# Antibody Fv designs against a phage protein

The target is a phage protein from unclassified Caudoviricetes: MELKTEIIHTDDICMIVRSGDINTYLVMDQYQNELGTVKFQNGSPVNGVTGMTLEAMIATCIYRLDALNQGQFKCDHNDIALDGLKSALYALNNRAQDRKERGVYDTENA

The starting Fv, numbered sequentially along each chain: VH: QVQLLESGAELARPGASVKLSCKASGYTFTDGEYQWVRQRPGQGLEWIGAIEPKNGKTRYSQKFKGKATLTADTSSSTASMQLSSLASEDSAVYYCARVRRLEYYWGQGTSVTVSS VL: DIQMTQSPSSLSASLGGKVTITCKANQDISNRIAWYQHKPGKGPRLLIYYADLLVSGISSRFSGSGSGRDYSFSISNLEPEDAATYYCLQFSKNPYTFGGGTKLEIK

This is the structural model for those sequences.
């Protein structure tokens, strides 16, 4: 069953609209023009890849923020944000490794 | 409170041009997008186009390219639509709307009658 | 252009009742559909966008649903003020396009 539409984020530039399920997110401007779409992998990749991983999204944010932090926009807030993003990625990678060691990786088992 | 003040009814002859205006009050004019729609007698609503006042960017329905020209004047806080080469088919009620985030504010409509 | 086929074209219903109006797009519009109420002498009034997201300040008697190409709009517990023409609008691709409209009469 599809979930009801939800506005999950709004700022001065864009809105994020979750449509249908927890895997697809519309990136809209303030006038309802589409800026893009974010799709996360739905289910096991055994039946095909349909989107990106949380790990890939976090890695993208790390790269972009690190690039901004190499020049005129360097600041302590960026350093703190980078540390948080890297810690999140580390935790998710450890979760994946734990599942591999238990033999449940790429299964429906927790 | 946002209010849209639309120009008054227009009576024109075929081949003439008219300019309809839409002025928002209660908010910063450049903080929005203005959309235009019409309804011909006995017909449904038709989307014409939109303009972003901040940068002048426009979008048009293909049907109205060459017929409608959308402009925005920040000094008078007015969005305008010029209808050119008027024909009887252009007789309609024309609406403007201001769109910002999840907020839509529509005007009451401006009647245009084209008769020979 | 995306074609929106709206049904029925007219409808008559009793106070306190419920009505349902449908719109079918000729291609997938991924929930980028809005529902408008339009009364003579007044501007259109946005009720629902993104298929099922109720506009702030609009009565919960109005609801929407659907996905892909097939969408529905319903009004429950009908009131005299609900007499109007209702339109769907797709905003998935330019140009935006309206359905043909449904005139609702309250008897």
């Amino acid at each position: 069953m599809e979930l009801k539409t939800e506005i999950i984020h709004t700022d001065d530039i864009c809105m994020i609209v979750r449509s249908g399920d927890i895997n697809t997110y519309l990136v809209m401007d303030q006038y309802q023009n589409e800026l893009g779409t974010v799709k996360f992998q739905n289910g096991s990749p055994v039946n095909g890849v349909t989107g990106m991983t949380l790990e890939a999204m976090i890695a993208t944010c790390i790269y972009r923020l690190d690039a901004l932090n190499q020049g005129q926009f360097k600041c302590d807030h960026n350093d703190i944000a980078l540390d948080g993003l890297k810690s999140a990625l580390y935790a998710l990678n450890n979760r994946a490794q734990d599942r591999k060691e238990r033999g449940v990786y790429d299964t429906e088992n927790a | 409170q946002v209010q849209l003040l639309e120009s008054g009814a227009e009576l024109a002859r075929p081949g003439a041009s008219v300019k309809l205006s839409c002025k928002a009050s209660g908010y910063t004019f450049t903080d929005g997008e203005y959309q235009w729609v019409r309804q011909r007698p006995g017909q449904g609503l038709e989307w014409i186009g939109a303009i972003e006042p901040k940068n002048g960017k426009t979008r048009y329905s293909q049907k109205f390219k060459g017929k409608a020209t959308l402009t925005a004047d920040t000094s008078s806080s007015t969005a305008s639509m010029q209808l050119s080469s008027l024909a009887s088919e252009d007789s309609a009620v024309y609406y403007c709307a201001r769109v910002r985030r999840l907020e839509y504010y529509w005007g009451q409509g401006t009647s245009v009658t084209v008769s020979s | 252009d995306i074609q929106m086929t709206q049904s029925p074209s007219s409808l008559s219903a009793s106070l306190g009742g419920k009505v349902t109006i449908t719109c079918k797009a000729n291609q997938d519009i991924s929930n980028r559909i809005a529902w408008y109420q339009h009364k003579p002498g007044k501007g259109p009034r946005l009720l629902i966008y993104y298929a099922d997201l109720l506009v702030s300040g609009i009565s919960s008697r109005f609801s929407g649903s659907g996905s892909g190409r097939d969408y529905s709009f319903s009004i429950s517990n009908l009131e005299p003020e609900d007499a109007a023409t209702y339109y769907c609008l797709q905003f998935s691709k330019n140009p935006y396009t309206f359905g043909g409209g449904t005139k609702l009469e309250i008897k």

All structures and binding effects here are computed estimates, which only experiments could confirm.

## Design 1

VH G32T and L102R replace a glycine that grazes target Tyr31 and a leucine packed against target Ile7 and Met15. The interaction is predicted to lose strength against the reference, the best design so far and here the starting Fv. No reliable pose emerges, though a charge would plausibly suit that nonpolar patch poorly.

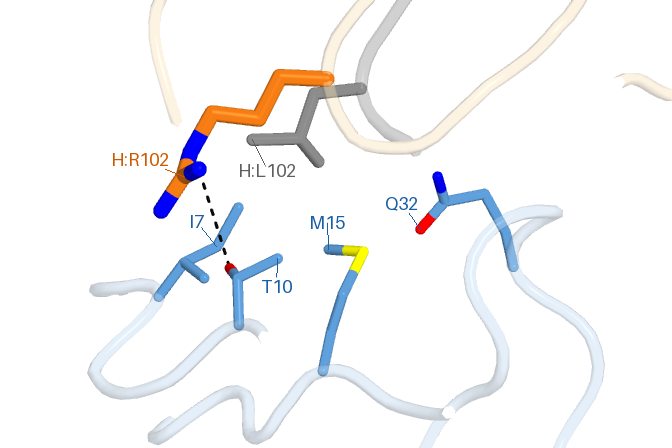
VH L102R near target Ile7, Thr10, Met15 and Gln32, with the old side chain gray, the new one orange and target residues blue. The close-ups each come from a single predicted structure, whose polar contacts are dashed; a bond that most other predictions lack is treated as absent in the text.

## Design 2

VH E33D shortens a glutamate resting on target Tyr31, and VL Y96F removes a hydroxyl from a tyrosine hydrogen-bonded to target Asn33. The predicted binding outlook is negative. Phenylalanine cannot make that side-chain bond, but without a dependable pose the cause stays open.

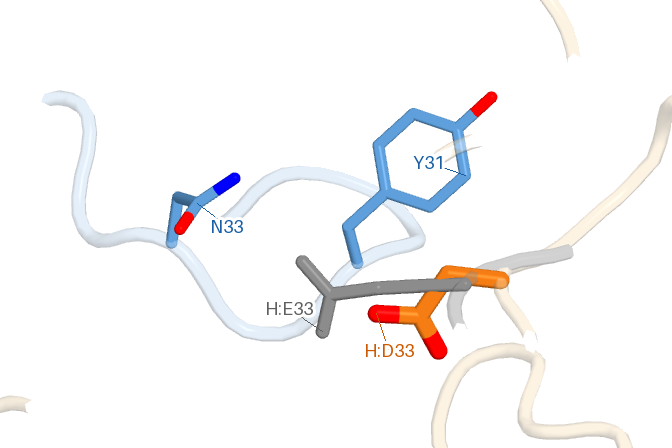
VH E33D near target Tyr31 and Asn33.

## Design 3

VH G32I and Y104N change residues that only brush target Tyr31 and Gln32, respectively. The modelled interaction weakens, and the Fv has no convincing placement. Such light contacts explain little; the original residues may support the loops' shapes.

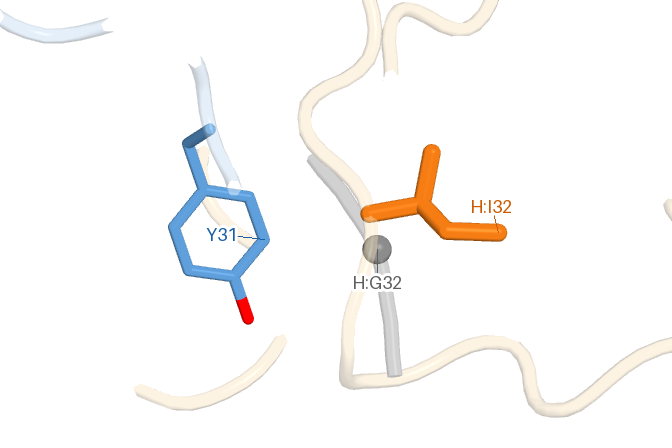
VH G32I near target Tyr31.

## Design 4

VH R59H replaces an arginine hydrogen-bonded to target Asn33, while VH L102A trims the leucine on target Ile7 and Met15. The computed outcome is a loss of binding. The pose is uncertain, but both new side chains may be too short for their partners.

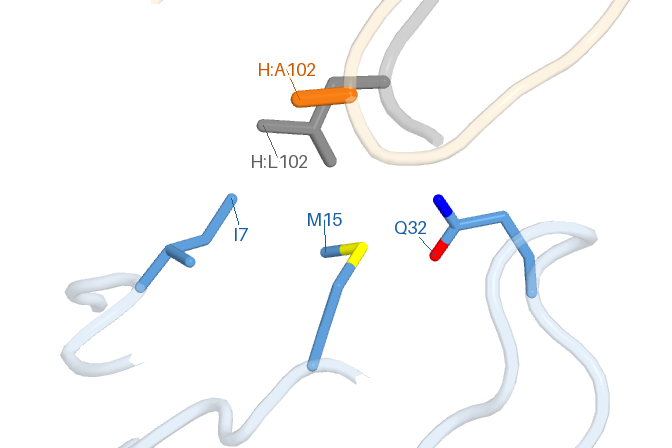
VH L102A near target Ile7, Met15 and Gln32.

## Design 5

VH E52D shortens a glutamate that lies against target Tyr31, close to the like charge of target Asp29. VH R59A removes the arginine bonded to target Asn33. According to the prediction, the pair makes the Fv worse at holding the target. No pose is trustworthy, though chemically the pair gives up a hydrogen-bond donor while keeping the negative charge.

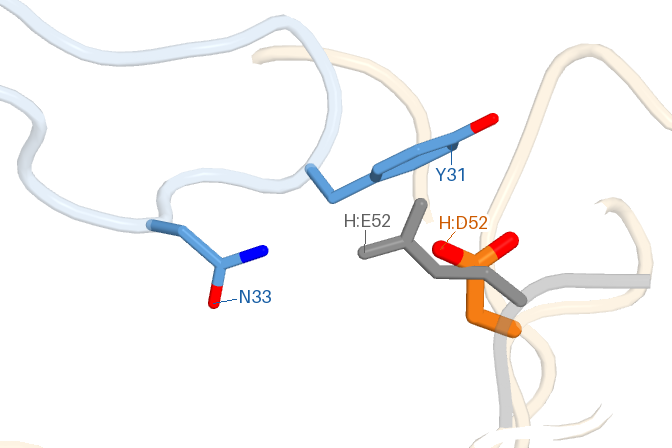
VH E52D near target Tyr31 and Asn33.

## Design 6

VH D31P replaces an aspartate skimming target Gln30, and VL N31Q lengthens an asparagine just reaching target Thr5 and Ser19. The predicted interaction falls below that of the reference, with no settled pose. Proline might distort CDR-H1, but that is conjecture.

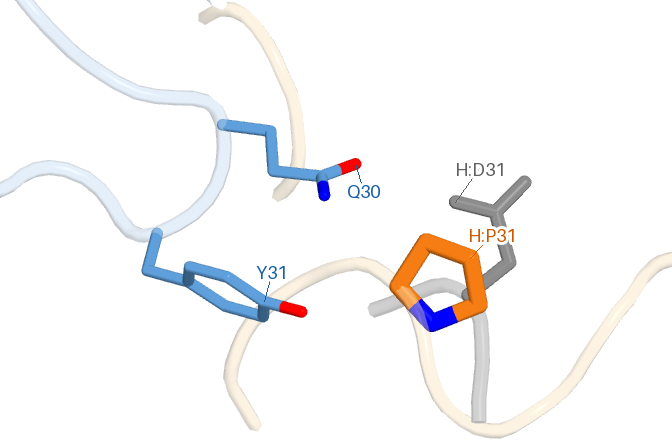
VH D31P near target Gln30 and Tyr31.

## Design 7

VH E33N swaps the glutamate on target Tyr31 for a neutral amide, and VL N31Y puts a ring in place of the asparagine near target Thr5 and Ser19. The predicted outlook for binding is positive, and this becomes the reference.

VH Asn33 keeps the packing and adds a hydrogen bond to the backbone of target Tyr31. VL Tyr31 covers target Ser19 and Gly20 and bonds to target Glu2. Other polar contacts reshuffle: VH Glu52 takes over from VH Arg59 at target Asn33, and VH Arg101 loses its salt bridge to target Asp12. Either replacement could account for the gain.

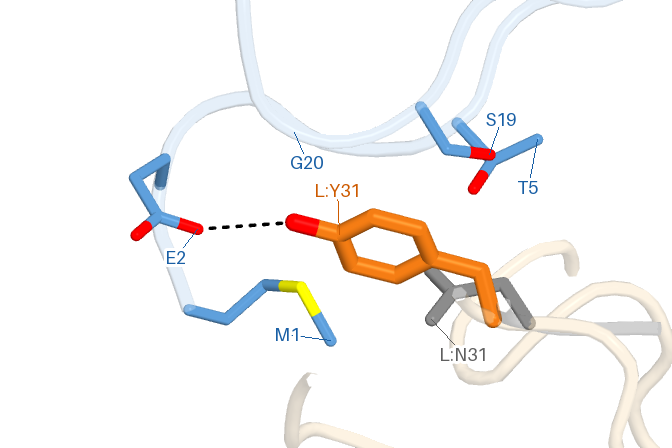
VL N31Y near target Glu2, Thr5, Ser19 and Gly20.

## Design 8

VH D31F replaces an aspartate now hydrogen-bonded to target Tyr31. VL D52N neutralizes one that packs on target Lys4 and Thr5 and bonds to the backbone and side chain of that threonine. The interaction is greatly weakened in the prediction. No credible pose remains, perhaps because two polar contact sites are disturbed at once.

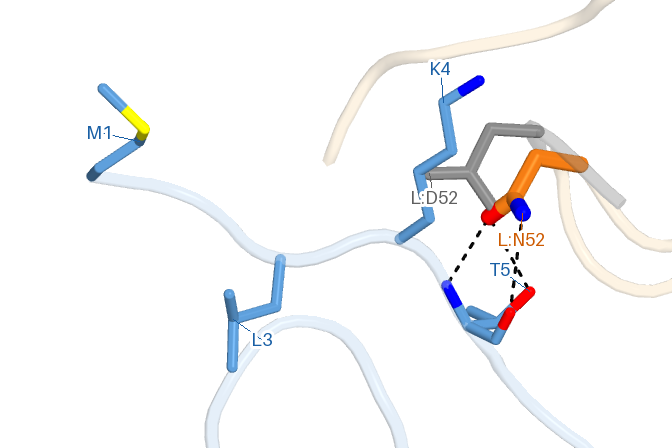
VL D52N near target Leu3, Lys4 and Thr5.

## Design 9

VH G32S enlarges the glycine beside target Tyr31, and VL L53I reshapes a leucine lying on target Thr5 and Ile7. The expected outcome is a large loss of binding, again without a reliable pose. All three replacements of VH Gly32 have accompanied losses, suggesting a need for glycine's flexibility, but none comes alone.

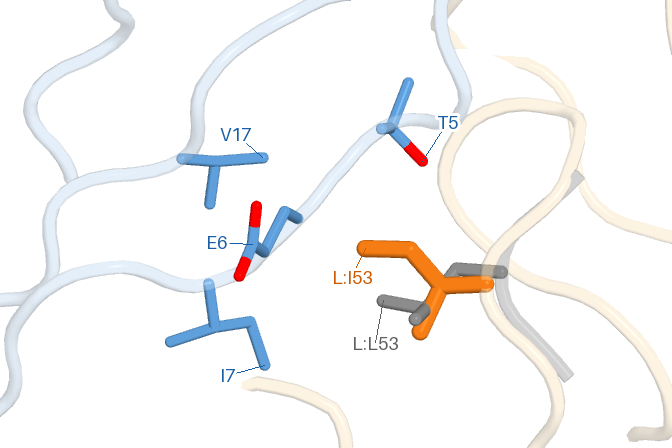
VL L53I near target Thr5, Ile7 and Val17.

## Design 10

VL S30I replaces a serine with no lasting target contact. According to the prediction, it makes the Fv better at holding the target, and it joins the reference.

The isoleucine lightly meets target Thr24, Leu26 and Thr37, probably extending nonpolar cover over these strands. Those contacts are thin, so changes elsewhere may contribute: VH Arg59 regains target Asn33 and VH Tyr104 settles on target Gln32, although VH Asn33 loses its bond to the target backbone.

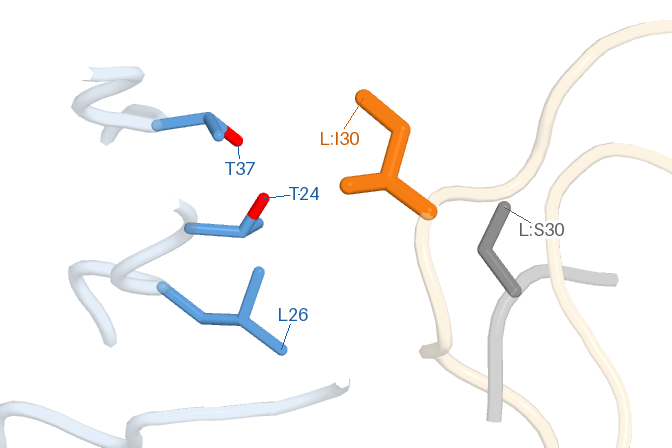
VL S30I near target Thr24, Leu26 and Thr37.

## Design 11

VH N55S changes a residue with no steady hold on the target, and VH R100Y replaces an arginine grazing target Gln30 and Tyr31. The modelled interaction keeps about the strength of the reference, so neither is retained. The new ring packs on both target residues, but neighboring VH Arg101 trades its contacts with target Asp11 and Met15 for a hydrogen bond to Gln30. Gains and losses may cancel.

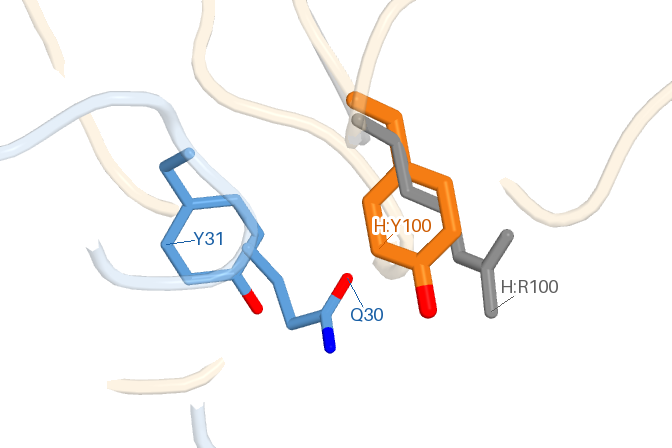
VH R100Y near target Gln30 and Tyr31.

## Design 12

VH N33A trims the asparagine packed on target Tyr31, while VH R100Y again replaces the arginine beside target Gln30 and Tyr31. The computed binding outlook is favorable, and both enter the reference.

VH Ala33 still packs on target Tyr31, and VH Tyr100 lies against target Gln30. With the asparagine's backbone bond already gone, a methyl may give the same contact without burying an unpaired amide. Design 11 hints that the tyrosine is not enough, but neither replacement is isolated.

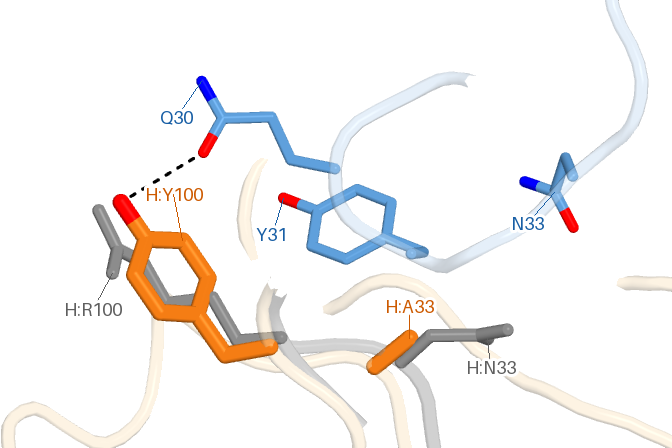
VH R100Y and N33A near target Gln30, Tyr31 and Asn33.

## Design 13

VL Y31L replaces the ring now spanning target Ser19, Gly20, Thr24 and Leu26, and VL S92G removes a side chain just touching target Glu34. The interaction is predicted to weaken. Leucine retains only target Ser19 and Leu26, while the glycine still brushes Glu34. VL Tyr50 also loses its backbone bond to target Thr5. Reduced coverage may outweigh the few new hydrogen bonds from VH.

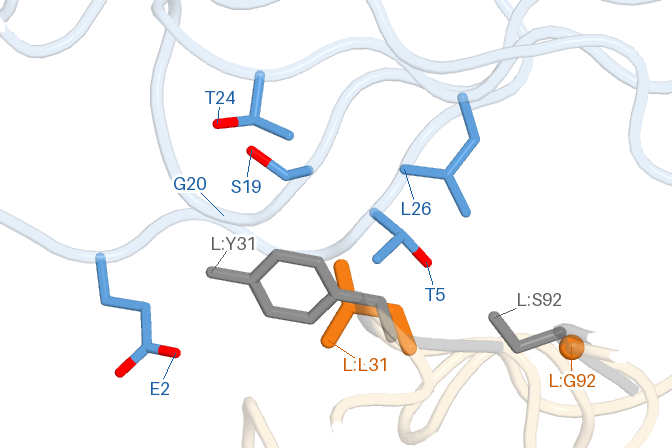
VL Y31L and S92G near target Ser19, Gly20, Thr24 and Leu26.

## Design 14

VH V99I enlarges a valine on target Tyr31, and VH L102I moves the branch of the leucine on target Ile7 and Met15. The predicted outcome is no real change in binding, and the reference stands. VH Ile99 keeps its packing, while VH Ile102 only skims its partners. A new backbone bond from VH Asp31 to target Tyr31 may compensate.

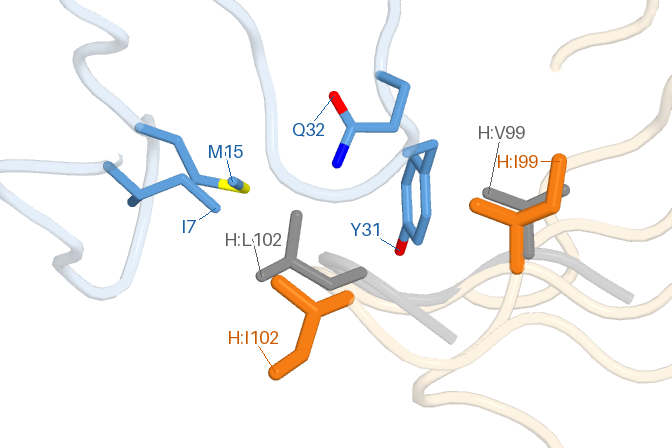
VH V99I and L102I near target Ile7, Met15, Tyr31 and Gln32.

## Design 15

VH R101K replaces an arginine that packs on target Thr10, Met15 and Gln30 and makes backbone hydrogen bonds to Gln30 and Gln32. VL Y31N restores asparagine in place of the ring on target Ser19, Gly20, Thr24 and Leu26. According to the prediction, the Fv is far worse at holding the target.

Lysine keeps the backbone bonds but loses target Thr10 and Met15, and asparagine offers only a hydrogen bond to target Ser19. Either loss of packing could matter.

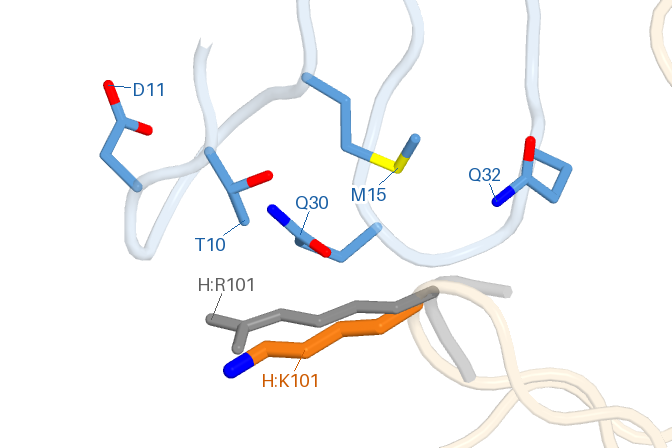
VH R101K near target Thr10, Met15, Gln30 and Gln32.

## Design 16

VL Y31L again replaces the ring over target Ser19, Gly20, Thr24 and Leu26, while VL D52G removes the aspartate gripping target Lys4 and Thr5. The predicted interaction loses much of its strength against the reference. Leucine covers less, glycine makes no steady contact, and VL Tyr50 and Leu53 loosen from target Thr5. The larger drop than in design 13 suggests that the aspartate anchors CDR-L2.

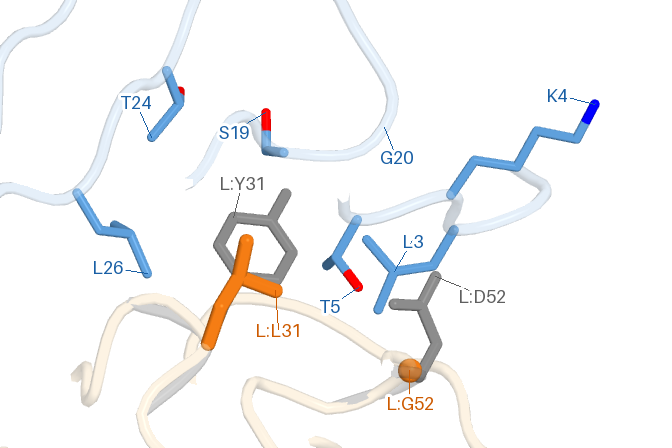
VL Y31L and D52G near target Lys4, Thr5, Ser19 and Leu26.

## Design 17

VL Y31N alone replaces the tyrosine on target Ser19, Gly20, Thr24 and Leu26. The predicted binding outlook is strongly negative. Asparagine bonds to target Ser19 and nothing else shifts notably, so one hydrogen bond apparently cannot substitute for the ring's broad packing. This replacement could explain the loss in design 15 by itself, leaving the lysine's effect unresolved.

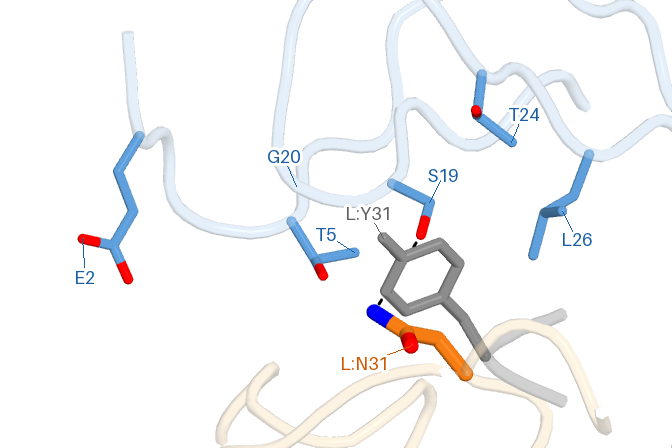
VL Y31N near target Ser19, Gly20, Thr24 and Leu26.

## Design 18

VL Y31L replaces the same ring, now together with VL R32Y. The arginine packs on target Leu26, Met28 and Glu34, forms a salt bridge with Glu34, and bonds to Thr37 and the Gly36 backbone. The modelled interaction is much weakened. VL Tyr32 keeps the packing but none of the polar bonds, and VL Leu31 holds only target Ser19. Both losses probably contribute.

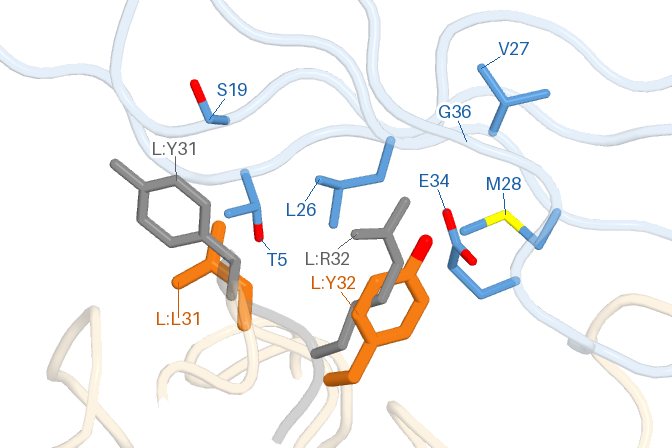
VL R32Y and Y31L near target Ser19, Leu26, Met28, Glu34 and Gly36.

## What the target wants from a binder

Design 12 is the best overall, carrying VH E33A and R100Y with VL S30I and N31Y. It is predicted to bind far better than the starting Fv, with moderate confidence in its interface.

Its sequence: VH: QVQLLESGAELARPGASVKLSCKASGYTFTDGAYQWVRQRPGQGLEWIGAIEPKNGKTRYSQKFKGKATLTADTSSSTASMQLSSLASEDSAVYYCARVYRLEYYWGQGTSVTVSS VL: DIQMTQSPSSLSASLGGKVTITCKANQDIIYRIAWYQHKPGKGPRLLIYYADLLVSGISSRFSGSGSGRDYSFSISNLEPEDAATYYCLQFSKNPYTFGGGTKLEIK

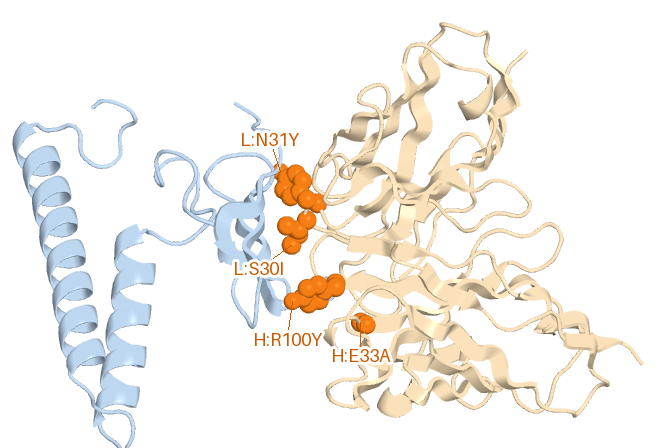
The final complex, with the target pale blue, the Fv pale orange and side chains that differ from the start as orange spheres.

The predictions favor broad packing across the target's strands. The clearest evidence is for tyrosine at VL 31, over target Ser19, Gly20, Thr24 and Leu26, and isoleucine at VL 30, beside target Thr37. VL Tyr50, never varied, spans target Thr5, Val17, Leu26, Met28 and Gln32. Polar anchors flank this patch: VL Arg32 at target Glu34 and VL Asp52 at target Thr5.

Around the target's Gln30 to Asn33 loop, the models favor alanine at VH 33, a compact aliphatic residue at VH 99 and tyrosine at VH 100, with hydrogen bonds from VH Arg59 and VL Tyr96 to target Asn33. VH Arg101 pairs with the loop's backbone, and leucine or isoleucine at VH 102 faces target Ile7 and Met15.

The predictions argue most firmly against shrinking VL Tyr31. On the weaker evidence of paired replacements, they also discourage removing the polar anchors, replacing VH Gly32, or putting a charged or very small residue at VH 102.